A surface rich in acidic side chains and exposed backbone is hard to bind, because its polar groups give up water readily only when offered other partners. This site, on an Lrp/AsnC family transcriptional regulator from Alphaproteobacteria, spans an acidic helix, a loop and a strand. The binder is a nanobody. All structures and binding outcomes here are computational predictions, and none comes from an assay.

Target sequence: MIKGIIEGYSLRLTPSYSENQVQAHLLVTLGPKYTASVQSLLRRIPEVRTIYSVSGNFDMIVMVEACSIKRLDAVIDEVGALDGVERTLSSLFLSTRLNR

Starting nanobody: QVQLQESGGGLVQAGGSLRLSCAASGITLSGNYIAWYRQTPGKQRERIAIILPLGRISYVDSVKGRFTISRDDAKNTMYLQMNSLIPEDTAVYYCNLRDRTGLYSENFWGRGTQVTVSS

The two are predicted to dock like this:
């Protein structure tokens, strides 16, 4: 029987898929009457993980994960180019400082 | 100050061609979304062609195969080559730049140029 660092390690172990992912959120403004169509198109993009409808100066927050910065950049561009998207503002996540 | 200036519009007979130009100042085309829109009276402005920041190009079906969007980064100018024109192409054509490289995504518009296609 092989005993790894049972614990200690757990502890800490497993190469986390999320540790290899880069993440961004996009604040998105839509043209009139485009909400349903843009949501439908967004659902077809695998890197789009979460969509929030919001109030204020933007209509949506779109959470994106990708395997590389290059892929993330391309996905952000594709979201921005969807018919009905008028503006996007993206922020790349650098590190998690608190996670409860 | 960002400015976009369209030129090249005018009157043309059906079947003819026009080339629209849009010169940009105050911002570079490279790395941004650049597009052509058109609008007929009483209708919403329609995006007909776009170049994405990384270079992918897309057209609406009604102009595919007839219109070609392009850009010349050295001249900071975008173009729309319009071939096989039909009367339904009659509209005011607008160039558009959406800033991808800034902190906020902002849209900039030209003043528009009239294209009239006679039968």
């Amino acid at each position: 029987m092989i005993k790894g660092i049972i614990e200690g390690y757990s502890l800490r172990l497993t190469p986390s898929y999320s540790e290899n992912q880069v993440q961004a959120h996009l604040l998105v403004t839509l043209g009139p009457k485009y909400t349903a169509s843009v949501q439908s198109l967004l659902r077809r993009i695998p890197e789009v993980r979460t969509i929030y409808s919001v109030s204020g100066n933007f209509d949506m927050i779109v959470m994106v994960e990708a395997c590389s910065i290059k892929r993330l950049d391309a996905v952000i561009d594709e979201v921005g180019a969807l018919d009905g998207v008028e503006r996007t503002l993206s922020s790349l996540f650098l590190s998690t400082r608190l996670n409860r | 100050q960002v400015q976009l200036q369209e030129s090249g519009g005018g009157l043309v007979q059906a079947g003819g061609s026009l080339r629209l130009s849009c010169a940009a100042s105050g911002i570079t085309l490279s790395g941004n979304y650049i597009a052509w829109y058109r609008q007929t009276p009483g209708k919403q402005r329609e995006r007909i062609a776009i170049i994405l920041p990384l270079g992918r190009i897309s057209y609406v079906d009604s102009v595919k195969g007839r219109f070609t969007i392009s850009r010349d980064d050295a001249k900071n100018t975008m173009y729309l080559q319009m071939n096989s024109l039909i009367p339904e192409d009659t509209a005011v054509y607008y160039c558009n730049l959406r800033d991808r490289t800034g902190l906020y995504s902002e849209n900039f518009w030209g003043r528009g140029t009239q294209v009239t296609v006679s039968s």

Numbering runs sequentially along each chain, not by an antibody scheme. Each variant is built on and compared with the reference, the best design so far.

## Variant 1: position 100

The edit is R to G at position 100, in CDR3. The starting nanobody has no reliable placement on the target, so the arginine's contacts are unknown. Once glycine is in the sequence, predicted affinity is lower, and the edit is dropped. The variant cannot be placed either, so no contacts explain the loss.

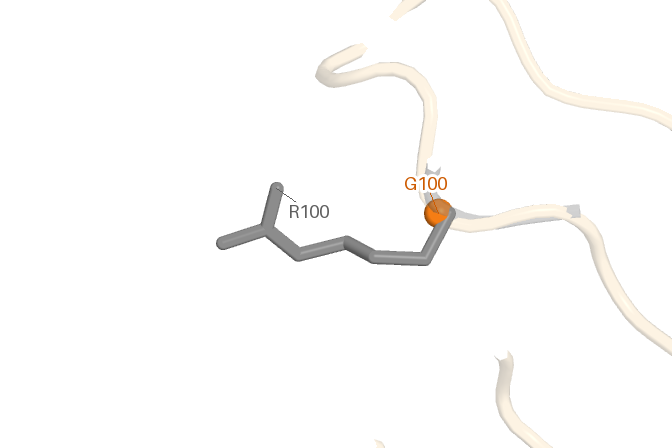
R to G at position 100, with the old binder overlaid on the new pose, the old side chain gray and the new orange; target residues, blue elsewhere, are too distant to draw. The close-ups each come from a single predicted structure, whose polar contacts are dashed; some don't hold up in repeat predictions, and the text doesn't count them.

## Variant 2: positions 52, 53 and 58

CDR2 takes L to F at position 52, P to R at position 53 and S to Y at position 58, all with unknown prior contacts. This form is predicted to grip about as tightly, so the reference stands. It does adopt a defined pose, with R53 forming a salt bridge to target D77. Neither new aromatic ring finds a lasting partner, which may limit the benefit.

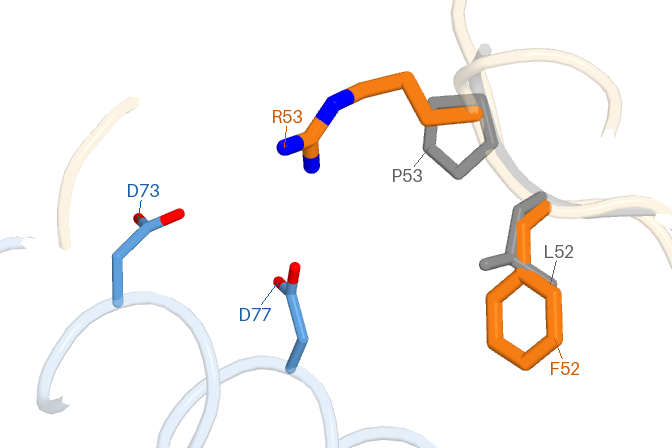
L to F at position 52 and P to R at position 53 near target D73 and D77, with the old binder overlaid on the new pose.

## Variant 3: position 33

The edit is Y to W at position 33, in CDR1, where the tyrosine has no established contacts. The model suggests that this leaves affinity higher than before, and the variant becomes the reference. W33 hydrogen-bonds to the backbone of target D77 and lies against D77, G80 and A81. Small glycine and alanine residues probably leave a flat patch on the helix that the broad indole covers better than tyrosine does.

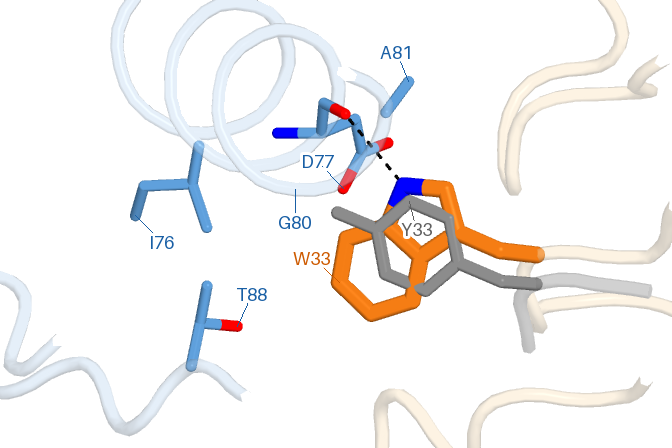
Y to W at position 33, with target D77, G80 and A81.

## Variant 4: positions 58, 98 and 100

The edits are S to D at position 58, R to K at position 98 and R to Q at position 100. S58 has no stable partner, R98 hydrogen-bonds to the target backbone at G80 and V85, and R100 forms salt bridges with target D73 and D77. The variant's predicted grip is far looser, and it is discarded. No dependable pose remains. Lysine's smaller head group and glutamine's lack of charge could both contribute.

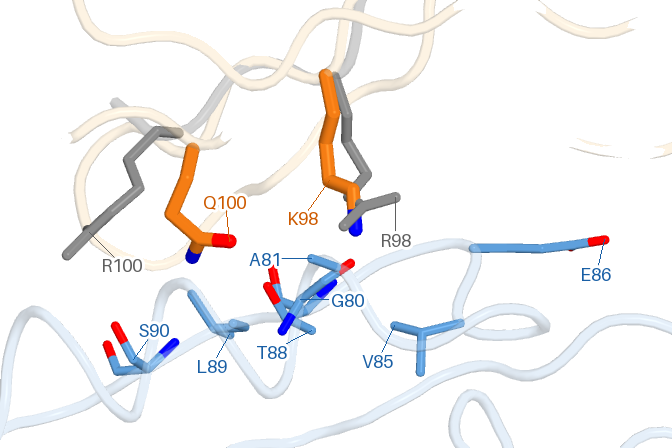
R to K at position 98 and R to Q at position 100, overlaid on the earlier pose near target G80, V85 and T88.

## Variant 5: positions 33, 104 and 105

This variant combines W to G at position 33, Y to W at position 104 and S to T at position 105. W33 covers the target helix, Y104 touches target F58 and R87, and S105 hydrogen-bonds to the backbone of target T88. Modeling suggests that the binder loses much of its affinity, so the reference stays. The pose becomes uncertain. Removing the indole is a plausible cause, though it is not isolated.

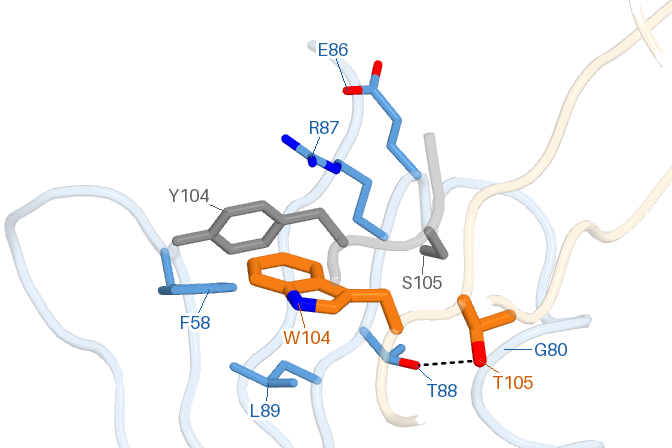
S to T at position 105 and Y to W at position 104, with target F58, R87 and T88.

## Variant 6: positions 50, 53 and 105

The edits are I to V at position 50, P to S at position 53 and S to T at position 105. The old residues meet target A81, D77 and the T88 backbone, respectively. Predicted binding worsens sharply, and nothing is kept. The binder has no clear placement. Trimming nonpolar contact with the helix may matter, as may threonine's branch beside the strand.

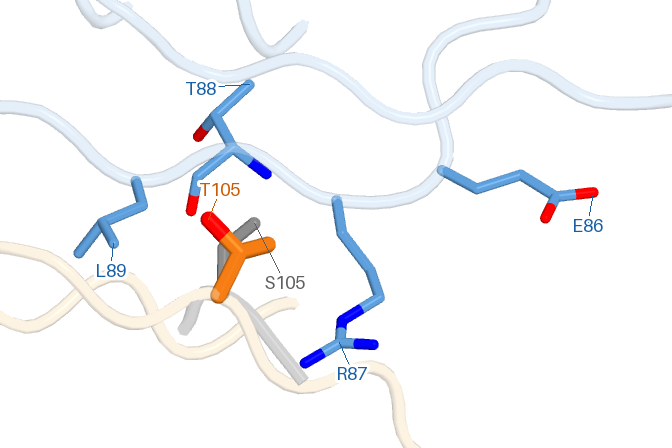
S to T at position 105, overlaid on the earlier pose beside target E86 through L89.

## Variant 7: positions 54, 100 and 105

Here the edits are L to R at position 54, R to H at position 100 and S to Q at position 105. On the target, A74 meets the leucine, D73 and D77 the arginine, and T88 the serine. With these edits in place, expected affinity is far lower, and the reference holds. No trustworthy pose emerges. Histidine, short and mostly neutral, probably cannot maintain the salt bridges, but the other edits may share the blame.

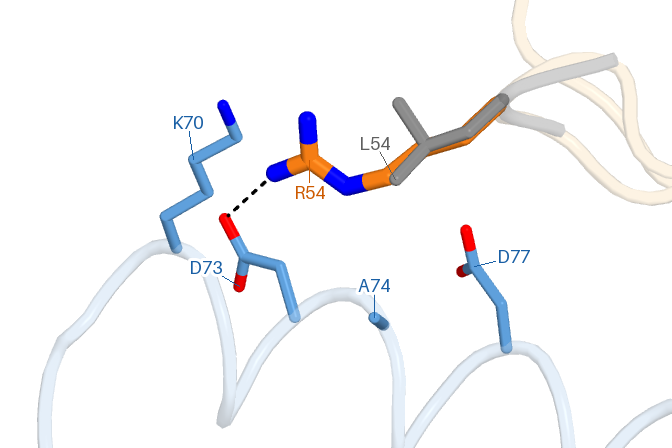
L to R at position 54, with target K70, D73, A74 and D77.

## Variant 8: positions 33, 53, 101 and 103

The edits are W to Y at position 33, P to R at position 53, T to S at position 101 and L to I at position 103. W33 and P53 rest on the target helix, T101 has no regular partner, and L103 grazes target L89. This form is predicted to grip far less tightly and is set aside. Its contacts cannot be assigned. The loss fits the earlier preference for tryptophan, without singling it out.

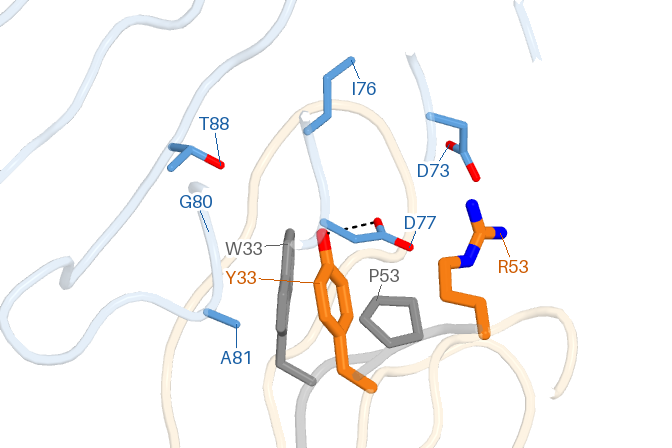
W to Y at position 33 and P to R at position 53, with target D77, G80 and A81.

## Variant 9: positions 56, 103 and 105

This variant carries R to Y at position 56, L to W at position 103 and S to D at position 105. R56 forms a salt bridge with target E78, while L103 and S105 meet the strand at L89 and T88. The model puts affinity far lower, so the reference is unchanged. The pose is unresolved. Losing a positive charge and adding a negative one probably suits this acidic site poorly.

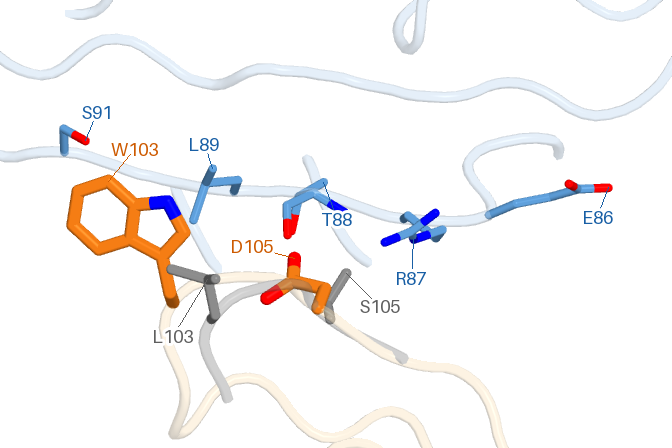
S to D at position 105 and L to W at position 103, overlaid on the earlier pose near target E86 through L89.

## Variant 10: positions 54, 103 and 105

The edits are L to T at position 54, L to I at position 103 and S to N at position 105. L54 touches target A74, L103 brushes L89, and S105 bonds to the T88 backbone. The computed grip is much looser, and the edits are dropped. Without a reliable pose, the cause stays open.

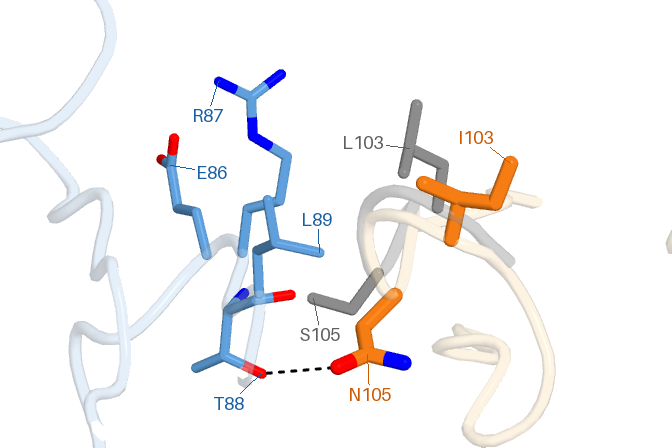
S to N at position 105 and L to I at position 103, with target E86 through L89.

## Variant 11: positions 52, 53, 103 and 105

The edits are L to Y at position 52, P to R at position 53, L to E at position 103 and S to L at position 105. L52 lies against target D77, E78 and A81, and P53 against D77; L103 skims target L89, and S105 bonds to T88. Modeling suggests a large gain in affinity, and all these edits enter the reference.

Y52 keeps the same helix contacts, and the R53 backbone hydrogen-bonds to target D77. E103 forms a salt bridge with target R87, while L105 nestles against target G80, V85 and E86. The backbones of E103 and L105 hydrogen-bond to those of target T88 and E86, respectively. This strand-like pairing may drive the gain, although no edit is isolated.

Elsewhere, W33 adds a hydrogen bond to target D77, and framework Y37 bonds to target D83. I50 leaves target A81, and R100 trades its salt bridges for hydrogen bonds to target T88.

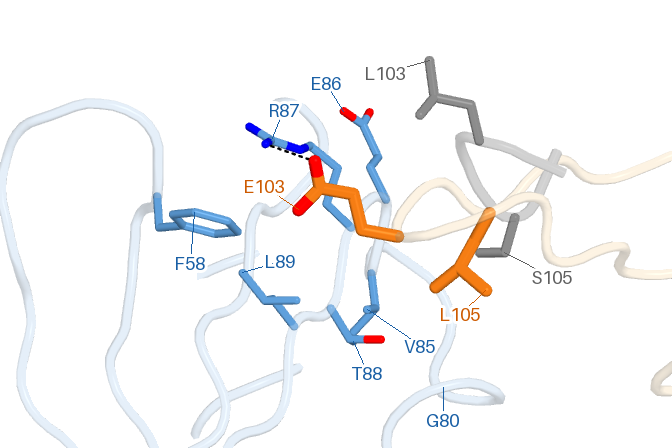
S to L at position 105 and L to E at position 103 near target V85 through L89, with the old binder overlaid on the new pose.

## Variant 12: positions 52, 98, 100 and 104

The edits are Y to F at position 52, R to S at position 98, R to D at position 100 and Y to R at position 104. Y52 covers the helix, and R98 bonds to the backbone of target G80, L82 and V85. R100 and Y104 meet target T88 and R87. Predicted binding worsens greatly, and the reference remains. No pose is convincing. Serine probably cannot reach the loop, and R104 may repel target R87.

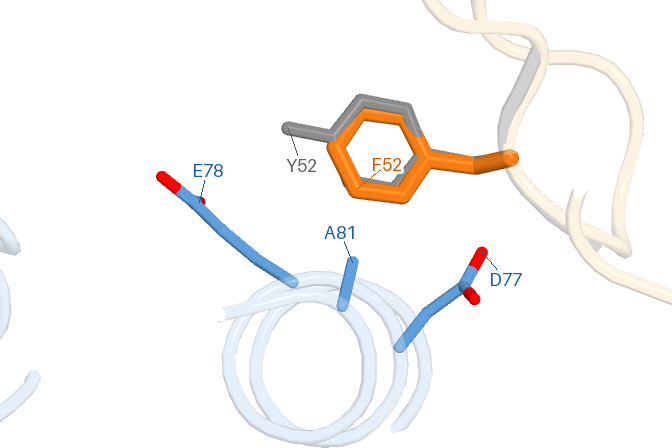
Y to F at position 52, overlaid on the earlier pose near target D77, E78 and A81.

## Variant 13: positions 56, 99 and 100

The edits are R to K at position 56, D to R at position 99 and R to K at position 100. R56 pairs with target E78, D99 has no persistent contact, and R100 bonds to target T88. Once these are in the sequence, predicted affinity is higher, making this the reference.

Both lysines preserve the old interactions, and R99 also lacks a steady partner. R53 gains a salt bridge to target D77, and L105 now touches target R87. A more positive binder may complement the acidic site better, but the edits' contributions cannot be separated.

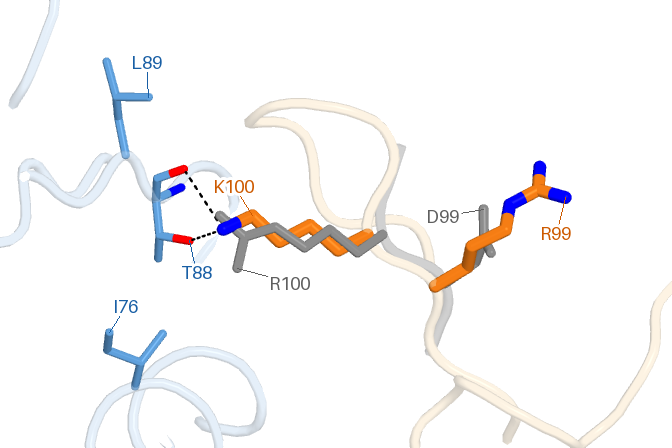
R to K at position 100 and D to R at position 99, with target I76, T88 and L89.

## Variant 14: position 98

The sole edit is R to S at position 98, whose arginine bonds to the backbone of target G80, L82 and V85. This form is predicted to grip far less tightly and is not kept. S98 makes no lasting contact, and the pose shifts, parting Y37 from target D83 and breaking the salt bridge from R53 to target D77. Arginine's reach and branched hydrogen-bonding head probably anchor the surrounding interface.

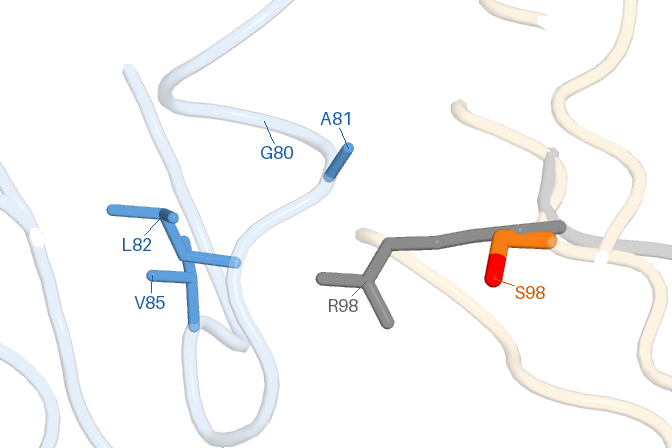
R to S at position 98, with target G80, A81, L82 and V85.

## Variant 15: positions 52, 98, 100 and 105

The edits are Y to D at position 52, R to L at position 98, K to T at position 100 and L to F at position 105. In order, the old residues engage the target's helix, its loop backbone, T88, and V85 through R87. The model leaves affinity far lower, and the reference stands. The variant has no settled pose. Leucine cannot replace arginine's hydrogen bonds, and D52 would probably face the helix's acids.

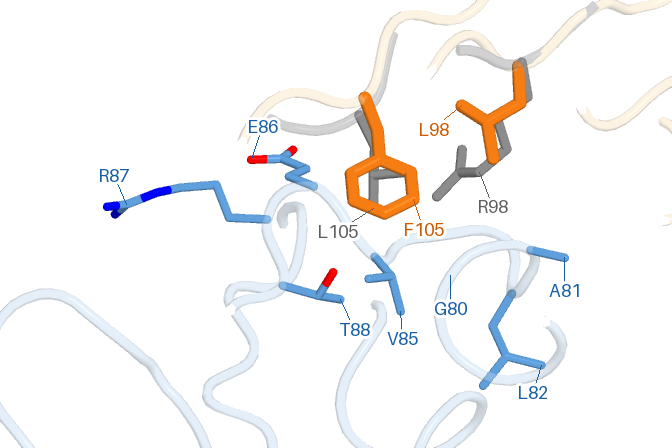
L to F at position 105 and R to L at position 98, overlaid on the earlier pose near target G80, L82, V85 and E86.

## Variant 16: positions 52, 54, 103 and 104

The edits are Y to T at position 52, L to R at position 54, E to Q at position 103 and Y to W at position 104. Y52 and L54 lie along the target helix, while E103 pairs with target R87 and Y104 leans on it. The predicted grip is far looser, and the variant is discarded.

The binder sits differently: Q103 hydrogen-bonds to target S90, W104 touches target F58, R87 and L89, and T52 and R54 have no stable partners. The new contacts apparently do not repay the lost helix coverage and salt bridge.

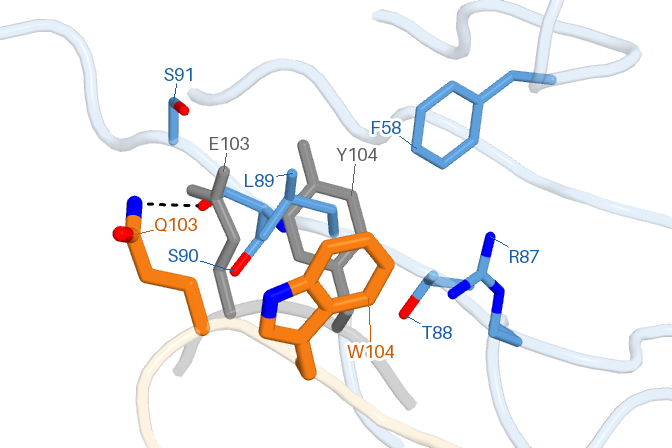
E to Q at position 103 and Y to W at position 104 near target F58, R87, L89 and S90, with the old binder overlaid on the new pose.

## What the target favors

The best design is variant 13, which also carries the edits of variants 3 and 11. It is predicted to bind far better than the start, with a confidently modeled interface.

Final sequence: QVQLQESGGGLVQAGGSLRLSCAASGITLSGNWIAWYRQTPGKQRERIAIIYRLGKISYVDSVKGRFTISRDDAKNTMYLQMNSLIPEDTAVYYCNLRRKTGEYLENFWGRGTQVTVSS

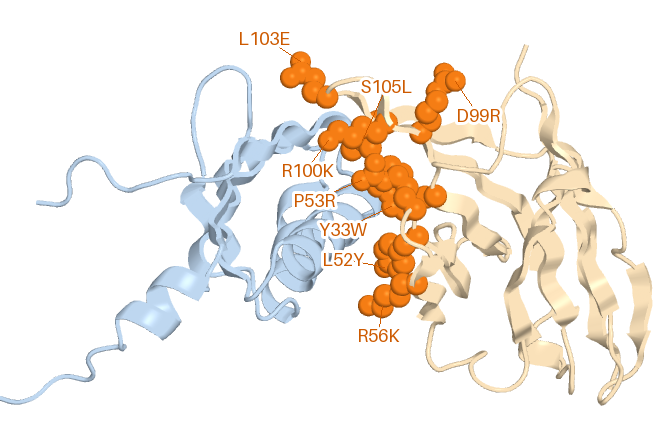
The whole final complex, with the target pale blue, the binder pale orange and side chains that differ from the start as orange spheres.

The predictions favor a binder that holds helix, loop and strand together. Single edits give the clearest support to tryptophan at position 33, over target G80 and A81, and arginine at position 98, reaching the backbone around the loop. Framework Y37 and R47 add hydrogen bonds to target D83 and the A81 backbone.

Other preferences rest on contacts and grouped edits. Along the helix, the predictions favor bulky Y52 and L54, with positive side chains at positions 53 and 56 facing target D77 and E78. Along the strand, they favor a long basic residue at position 100 for target T88, glutamate at 103 and tyrosine at 104 for target R87, and leucine at 105, with backbone pairing at 103 and 105.

They argue against shrinking positions 33 or 98, giving up helix coverage, or adding acidic residues without a positive partner.